# Fitting a nanobody to a Nocardia AraC family regulator

A site made of a helix, neighbouring strands and loops asks a binder to handle several kinds of chemistry at once. On this AraC family transcriptional regulator from Nocardia, hydrophobic side chains, carboxylates and exposed backbone lie close together, and covering any polar group costs it its water.

Target sequence: MSRAFGSKELPLQLRSDLESEGIVVFGPVGGSVAHRSYRTTLHYASSNWENIAAGTIAMSRRRLIVWGNGTALVDVPLGHPAVTMEHQGPERMLLEADDFAVNRSRTGWTTLMLRTIHAPRIIQVYAEGVGVQP

Starting nanobody: EVQLVESGGGLVKPGGSLRLSCAASGFTFSIGDSFWFRQAPGKEREFVSAILRSNDTVYADSVKGRFTISRDNAKNSLYLQMNSLRAEDTAVYYCVTKFFSPGGPSRYWGQGTLVTVSS

The two are predicted to dock like this:
């Protein structure tokens, strides 16, 4: 489904929107994604993990997007209470989001295990943003 | 009903040290991300430090090397050790916690404790 040439990359309109918001981080990202229909407390429980193909991680002054597999795997406002991030190593991070709490038209939980050189900067901005959004 | 109560603020001379504490009820610090924020008069709230549930720590550039955040899960308390204090550290310091919950996003702020750095 997400294998068409060029269709896996971040759309130009989305790139343009992020530029107008003020890009803080932008670059390639690797890793894995899992989406669960039911809420669970186990971050590492067995589940259907997919590789992230043609991944881009982008953080603007308003939001963080992880694009991969031809779609926005997450698109979350900075500082949203239902989004957490943490280090898994110098260039590795875990991101978790309650998709319904972030966007009422979605359901479930998204967990991303990400490899990016920008992990320290992203986690810094995450921590700084807790007081920005309600 | 989560409640966060800061303590340990006060008046201190430049170059001095102070240790802030935050006690939680209705919440266990080990399940969430915890933060110190501060607000100086006439300024917006600003990030000071975080300790994530993974135990990773994060610091604002302005406090790196001077401040240390820590958590004591047995006492269910969060701490901020502030050394080499400067006049620009004068602010009300807030304890903040954030955690996932099945019922929705949750973020809580304490009432704040005043730190004044002055001769």
């Amino acid at each position: 489904m997400s294998r068409a040439f060029g269709s896996k990359e971040l759309p130009l309109q989305l790139r343009s929107d992020l530029e107008s918001e003020g890009i803080v981080v932008f670059g390639p990202v690797g890793g894995s994604v899992a989406h669960r229909s039911y809420r669970t407390t186990l971050h590492y429980a067995s589940s259907n993990w997919e590789n992230i193909a043609a991944g881009t991680i982008a953080m603007s002054r308003r939001r963080l997007i992880v694009w991969g597999n031809g779609t926005a795997l997450v698109d979350v406002p900075l500082g949203h209470p239902a989004v957490t991030m943490e280090h898994q190593g110098p260039e590795r991070m875990l991101l978790e989001a309650d998709d319904f709490a972030v966007n009422r038209s979605r359901t479930g939980w998204t967990t991303l295990m990400l490899r990016t050189i920008h992990a320290p900067r992203i986690i810094q901005v995450y921590a700084e943003g807790v007081g920005v959004q309600p | 009903e989560v409640q966060l109560v800061e303590s340990g603020g006060g008046l201190v001379k430049p170059g001095g040290s102070l240790r802030l504490s935050c006690a939680a009820s209705g919440f266990t610090f080990s399940i969430g991300d915890s933060f110190w924020f501060r607000q100086a008069p006439g300024k917006e709230r600003e990030f000071v430090s975080a300790i994530l549930r993974s135990n990773d720590t994060v610091y604002a550039d302005s406090v790196k090397g001077r401040f240390t955040i820590s958590r004591d899960n047995a006492k269910n308390s969060l701490y901020l050790q502030m050394n080499s204090l400067r006049a620009e550290d004068t602010a009300v310091y807030y304890c903040v916690t954030k955690f996932f919950s099945p019922g929705g996003p949750s973020r809580y702020w304490g009432q704040g404790t005043l730190v004044t750095v002055s001769s």

Nothing here is measured; both structures and outcomes are computed predictions. Numbering is sequential along each chain and follows no antibody scheme.

Initially, the nanobody's CDR1 and framework face the target helix around Ala127, CDR2 meets the strand carrying target Glu86, and CDR3 covers the loop around target Pro81. Each mutant is made from, and compared with, the best design so far, called the template.

## 1. K98V

Lys98 in CDR3 hydrogen-bonds to the backbone of target His80 and Val83 and rests against Pro81. With valine there, predicted binding is greatly diminished. The mutant has no reliable pose, plausibly because a short hydrocarbon cannot supply those bonds. Lysine stays.

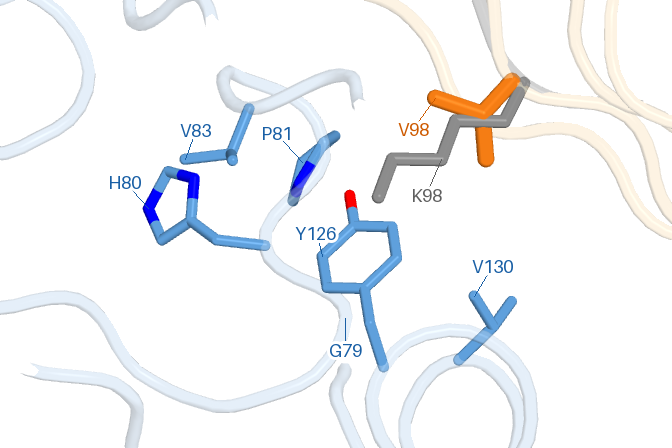
K98V near target His80, Pro81 and Val83, with the old side chain gray, the new one orange and target residues blue. Dashes in these pictures mark polar contacts in a single prediction; the discussion ignores those that don't recur across predictions.

## 2. V96D+K98M

In CDR3, Val96 only grazes target Val130, while Lys98 bonds to the target backbone. This mutant's predicted engagement fades sharply, and it is dropped. No dependable pose emerges. Methionine has roughly lysine's length without its donor group, and aspartate may bury a charge, so either could be responsible.

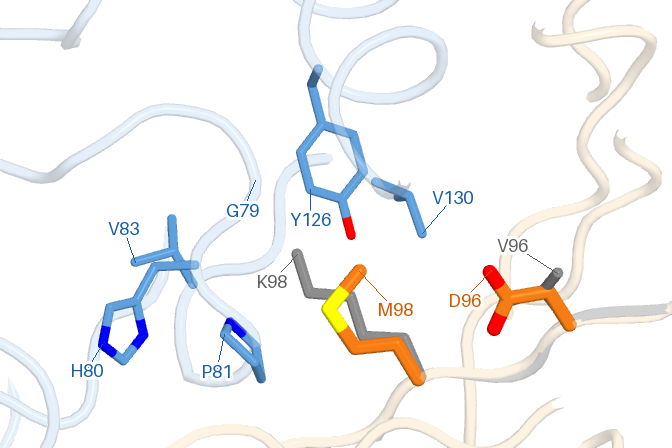
V96D+K98M laid onto the template's pose, near target His80, Val83 and Val130.

## 3. P102Q

Pro102 in CDR3 brushes target Arg39. The mutant is expected to bind about as avidly as the template, which is retained. Glutamine finds no lasting partner, suggesting that this position contributes little here.

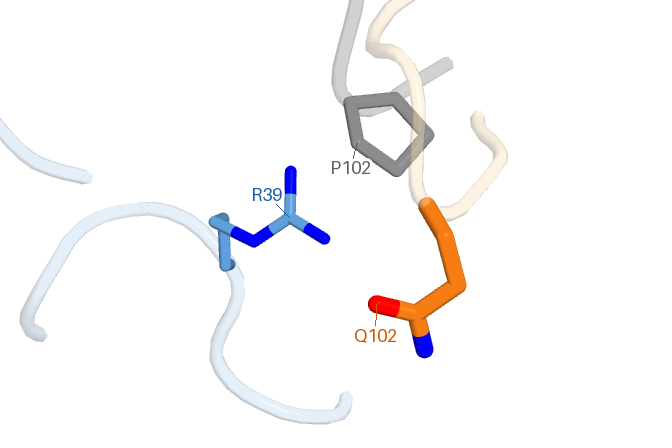
P102Q beside target Arg39.

## 4. R107K

Arg107 in CDR3 bonds to the backbone of target Val130 and Gln133 and lies against Pro134. With lysine, modelled binding is enhanced, and this becomes the template. Lys107 keeps only the bond to target Val130, so the contacts do not explain the gain.

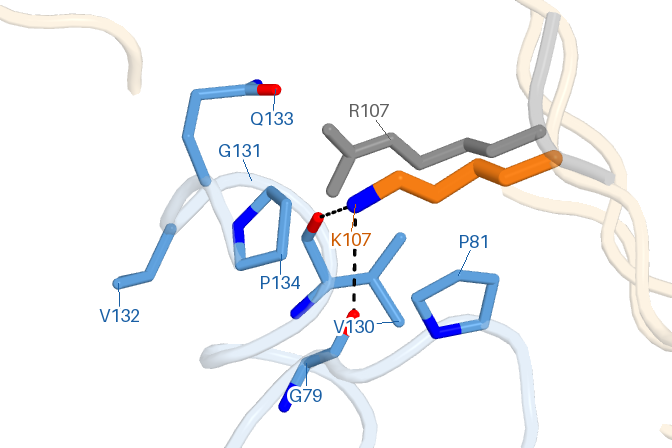
R107K near target Val130, Gln133 and Pro134.

## 5. F35Y+R53Q

Phe35 in CDR1 covers target Ala127 and Val130. Arg53 in CDR2 touches target His43 and forms salt bridges with Glu86 and Glu96. The mutant's computed engagement falls steeply, so the template stands. With no trustworthy pose, a hydroxyl forced against a hydrophobic patch and the loss of charge pairing both remain possible causes.

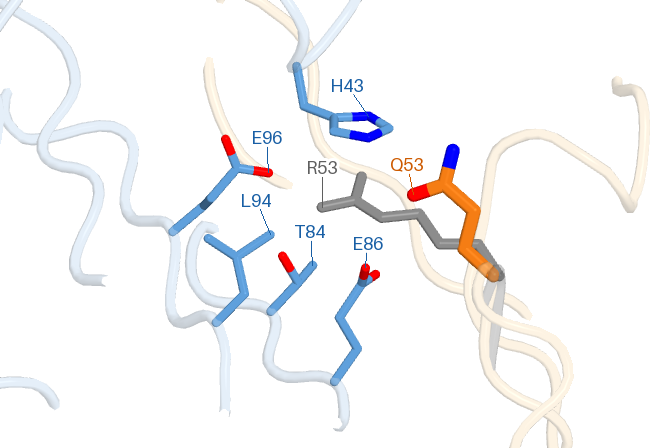
R53Q, with the mutant laid onto the template's pose, near target His43, Glu86 and Glu96.

## 6. D33N+D56Y

Asp33 in CDR1 hydrogen-bonds to target Tyr126, while Asp56 in CDR2 contacts target His87 and bonds to its backbone. This mutant is predicted to bind far more avidly than the template, and both replacements carry forward.

Asn33 keeps the bond to target Tyr126 and adds one to the Met85 backbone. Tyr56 lies across target His87 and Ile123. The backbones of binder Arg53 and Ser54 now bond to target Glu86, although Arg53 loses target Glu96 and binder Phe100 leaves target Ala82. An amide can donate to a backbone carbonyl where a carboxylate cannot, tyrosine offers more packing surface, and both remove negative charge near an acidic strand. Any of these may contribute.

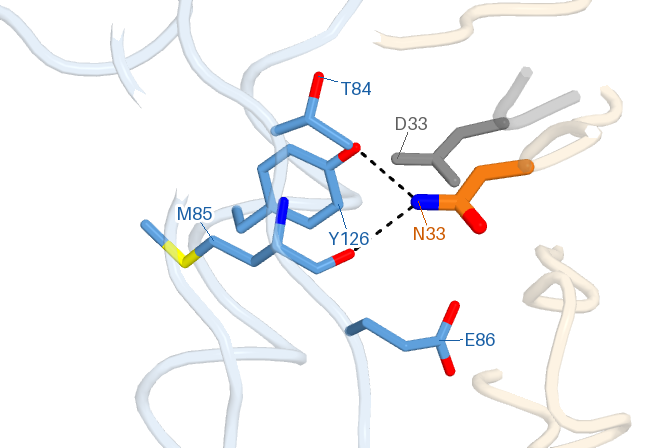
D33N among target Thr84, Met85, Glu86 and Tyr126.

## 7. S54T+F100Y

Ser54 in CDR2 bonds to target Glu86 through backbone and side chain. Phe100 in CDR3 nestles among target Thr84, Glu96, Ala97, Asp98 and Trp109. Predicted binding is greatly diminished, and neither replacement is kept.

Thr54 now touches target Thr84, Tyr100 sits at target Ala82, and binder Arg53 loses its backbone bond to target Glu86. The interface appears to shift, perhaps because the added hydroxyl or methyl group does not fit.

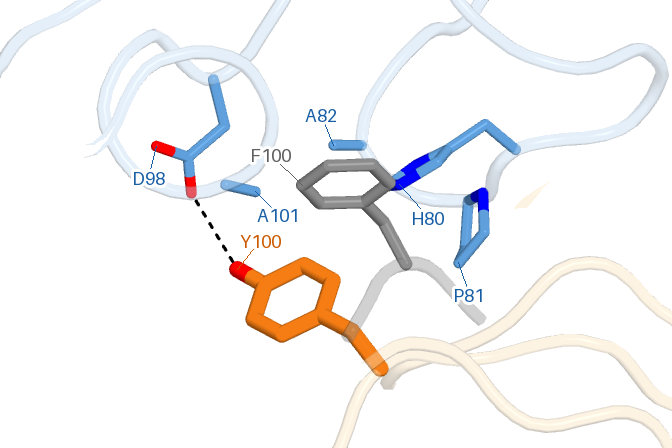
F100Y, with the template laid onto the mutant's pose, near target Pro81, Ala82 and Asp98.

## 8. G104D

Gly104 in CDR3 makes glancing contact with target Asp98. The mutant's modelled engagement remains steady, and the template is unchanged. Aspartate is just as peripheral, which may be why the like charges are tolerated. Binder Lys98 gains a bond to the target Pro81 backbone without evident benefit.

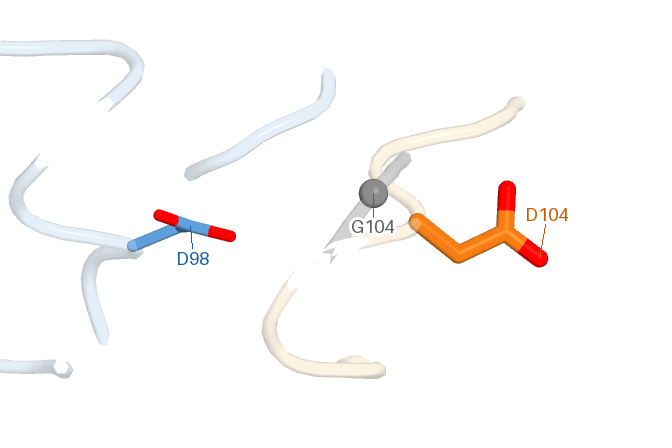
G104D beside target Asp98.

## 9. K98Q

Binder Lys98 still bonds to the backbone of target His80 and Val83 and leans on Pro81. With glutamine, the nanobody is expected to bind more avidly, and it becomes the template.

Gln98 bonds to the backbone of target Pro81 and Val83, contacts Thr84, and both touches and hydrogen-bonds to Tyr126. A neutral amide that donates and accepts probably suits this spot, linking loop to helix without the cost of desolvating a charge.

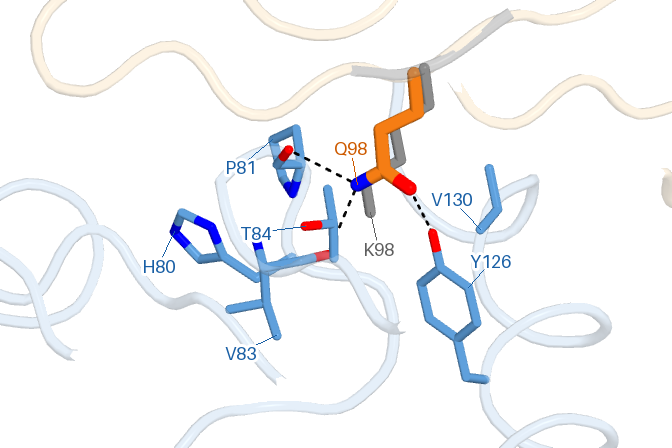
K98Q among target Pro81, Val83, Thr84 and Tyr126.

## 10. N33K

Binder Asn33 bridges the target's Met85 backbone and Tyr126. With lysine, computed binding is severely diminished, so asparagine stays. Lys33 bonds to the target Val83 backbone instead. It is probably too long for the original bridge, and it brings a charge into close quarters.

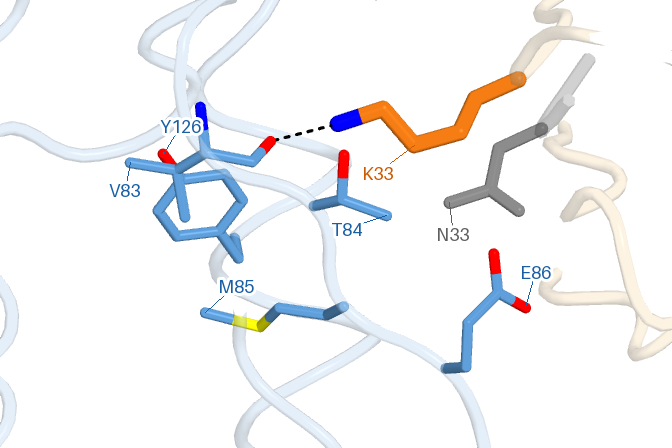
N33K near target Val83, Met85 and Tyr126.

## 11. A50S

Ala50 in CDR2 just reaches target Ala127. Predicted engagement holds steady, and the replacement is not adopted. Serine makes the same marginal contact, while binder Val58 also settles against target Ala127. Either small side chain seems acceptable.

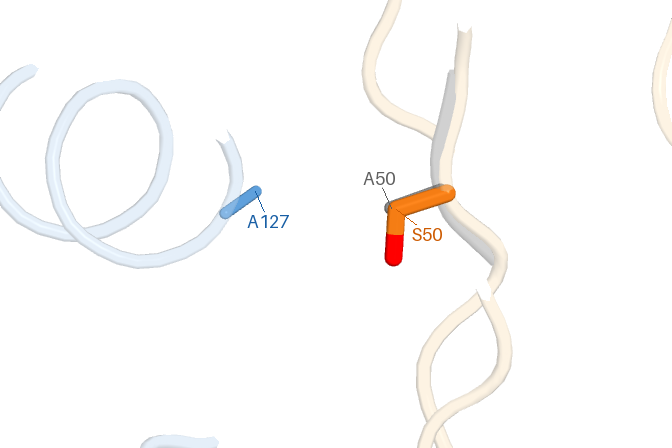
A50S beside target Ala127.

## 12. Y56S+K107Y

Binder Tyr56 covers target His87 and Ile123. In the current template, binder Lys107 lies against target Pro81 and Pro134 and bonds to the backbone of Val130 and Gln133. The mutant is predicted to bind less avidly and is set aside.

Ser56 retains only target His87. Tyr107 bonds to the backbone of target Gly79 and His80 and packs there and against Pro81 and Val130. Binder Arg53 regains its salt bridges, but CDR2 loses hydrogen bonds to target Glu86, and framework Arg45 releases target Gly131. Reduced helix packing or a looser hold on the target's tail could account for the decline.

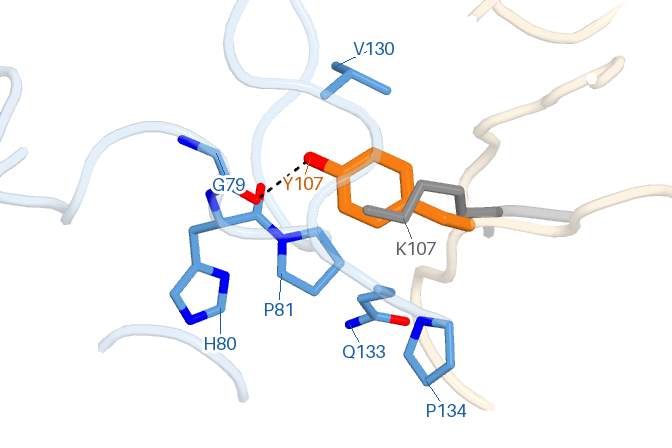
K107Y near target Gly79, His80, Pro81 and Val130.

## 13. Q98L

Binder Gln98 hydrogen-bonds to target Tyr126 and the backbone of Pro81 and Val83. With leucine, modelled binding is diminished, and glutamine is retained. Leu98 touches target Pro81 and Thr84 without bonding, and binder Asn33 loses its bond to target Tyr126. Extra packing by binder Phe100 and Pro105 apparently cannot compensate. As with valine and methionine, the likely problem is unsatisfied polar groups.

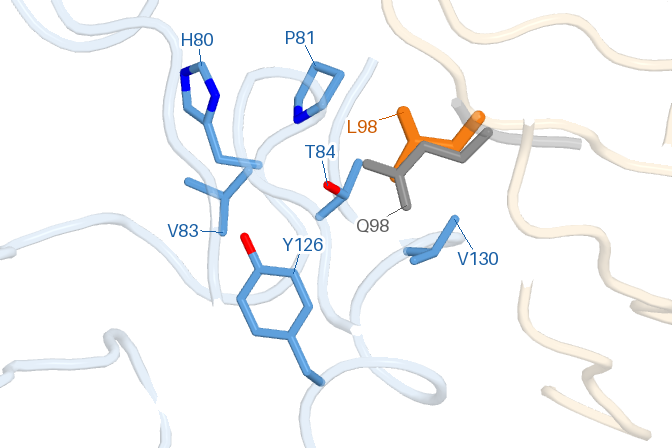
Q98L among target Pro81, Val83, Thr84 and Tyr126.

## 14. S54Y+S101R

Binder Ser54 bonds to target Glu86, while Ser101 in CDR3 skims target Asp98. This mutant's computed engagement stays level, leaving the template in place. Tyr54 contacts target Glu86 without hydrogen bonds, and Arg101 remains marginal. Binder Leu52 leaves that glutamate, but binder Asn33 gains a bond to it, which may offset the losses.

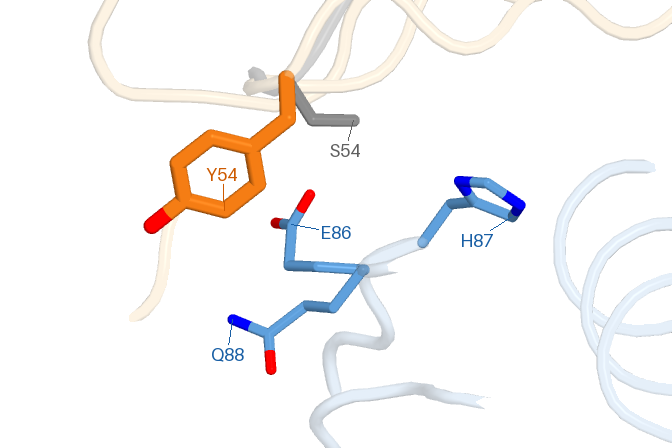
S54Y near target Glu86, His87 and Gln88.

## 15. S101D

Binder Ser101, at the fringe of target Asp98, now becomes aspartate. The mutant is expected to bind about as avidly as the template, so serine stays. Asp101 has no persistent target contact. Tolerance of either charge suggests that this side chain faces solvent.

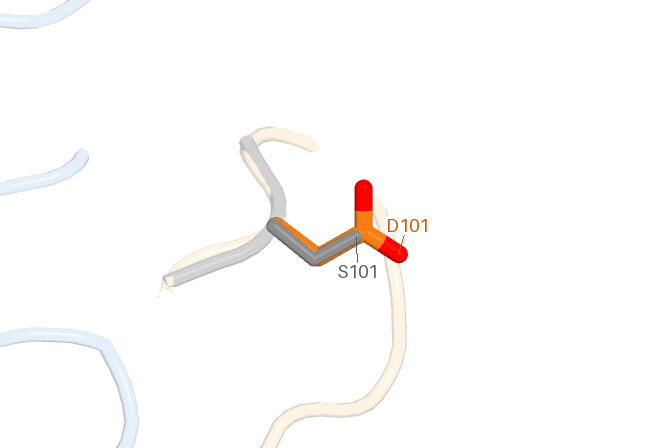
S101D, with no target residue close enough to be drawn.

## 16. V58Y+S106L

Val58 in CDR2 rests on target Gln124, and Ser106 in CDR3 bonds to the target Pro81 backbone. Predicted binding is diminished, and the template is kept.

Tyr58 bonds to target His87 and spreads over Pro120, Ile123 and Gln124, while binder Tyr56 loses target Ile123. Leu106 scarcely meets target Pro81. Competition between the tyrosines, or the missing serine bond, may outweigh the added contacts.

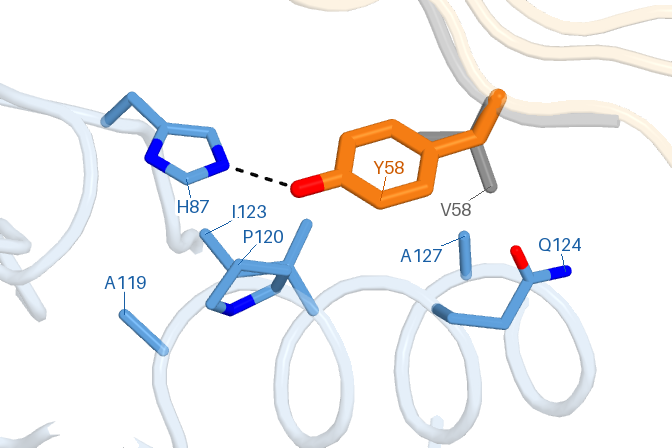
V58Y near target His87, Pro120, Ile123 and Gln124.

## 17. V58F+K107T

Binder Val58 contacts target Gln124, while binder Lys107 holds the backbone of target Val130 and Gln133. The mutant's modelled engagement fades sharply, and it is not carried forward.

Phe58 covers target Pro120, Ile123 and Gln124, but Thr107 hardly reaches target Pro81 and Val130. Bonds from binder Asn33 to target Tyr126 and from binder Arg45 to target Gly131 disappear. Threonine is probably too short, although the bulky ring may also disturb the fit.

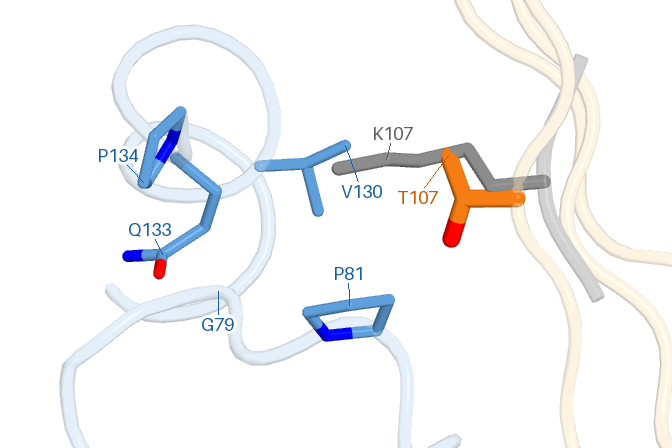
K107T near target Pro81, Val130 and Gln133.

## What this target wants

The best design is mutant 9, which carries D33N+D56Y+K98Q+R107K. It is predicted to bind far better than the starting nanobody, with a confidently modelled interface.

Final sequence: EVQLVESGGGLVKPGGSLRLSCAASGFTFSIGNSFWFRQAPGKEREFVSAILRSNYTVYADSVKGRFTISRDNAKNSLYLQMNSLRAEDTAVYYCVTQFFSPGGPSKYWGQGTLVTVSS

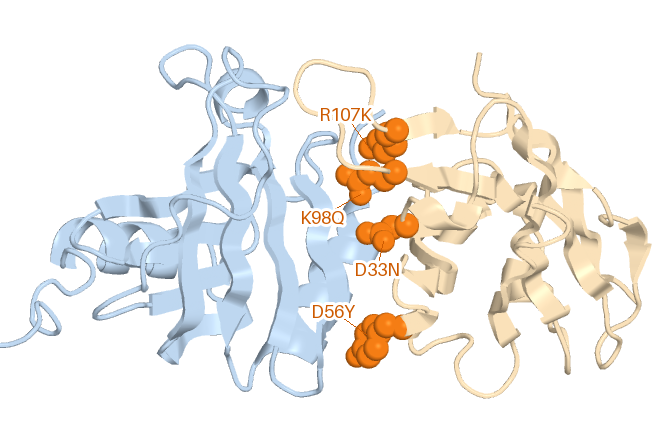
The whole final complex, with the target pale blue, the binder pale orange and the side chains that differ from the start as orange spheres.

The predictions favor neutral amides at binder positions 33 and 98, where they connect exposed target backbone to target Tyr126. The evidence is clearest at 98, since Asn33 arrives together with Tyr56. At binder position 107 they favor lysine, a long, flexible donor that reaches the backbone of the target's tail.

Around this polar centre, the preferred binder lays Phe35, Phe37, Phe47 and Tyr56 along the target helix and Phe100 against the strands. It keeps a compact Val58, a hydrogen-bonding Ser106 and CDR2 bonds to target Glu86. These residues are not tested individually, so their roles are inferred. Binder positions 50, 101, 102 and 104 tolerate the replacements tried but show no gain.

The predictions disfavor hydrophobic side chains at binder position 98 and lysine at 33. Less certainly, they disfavor aromatic rings at 58, tyrosine or threonine at 107, and added hydroxyls at 35 and 100, all seen only in paired replacements. Extra packing generally does not pay here when it comes at the expense of hydrogen bonds to the target backbone.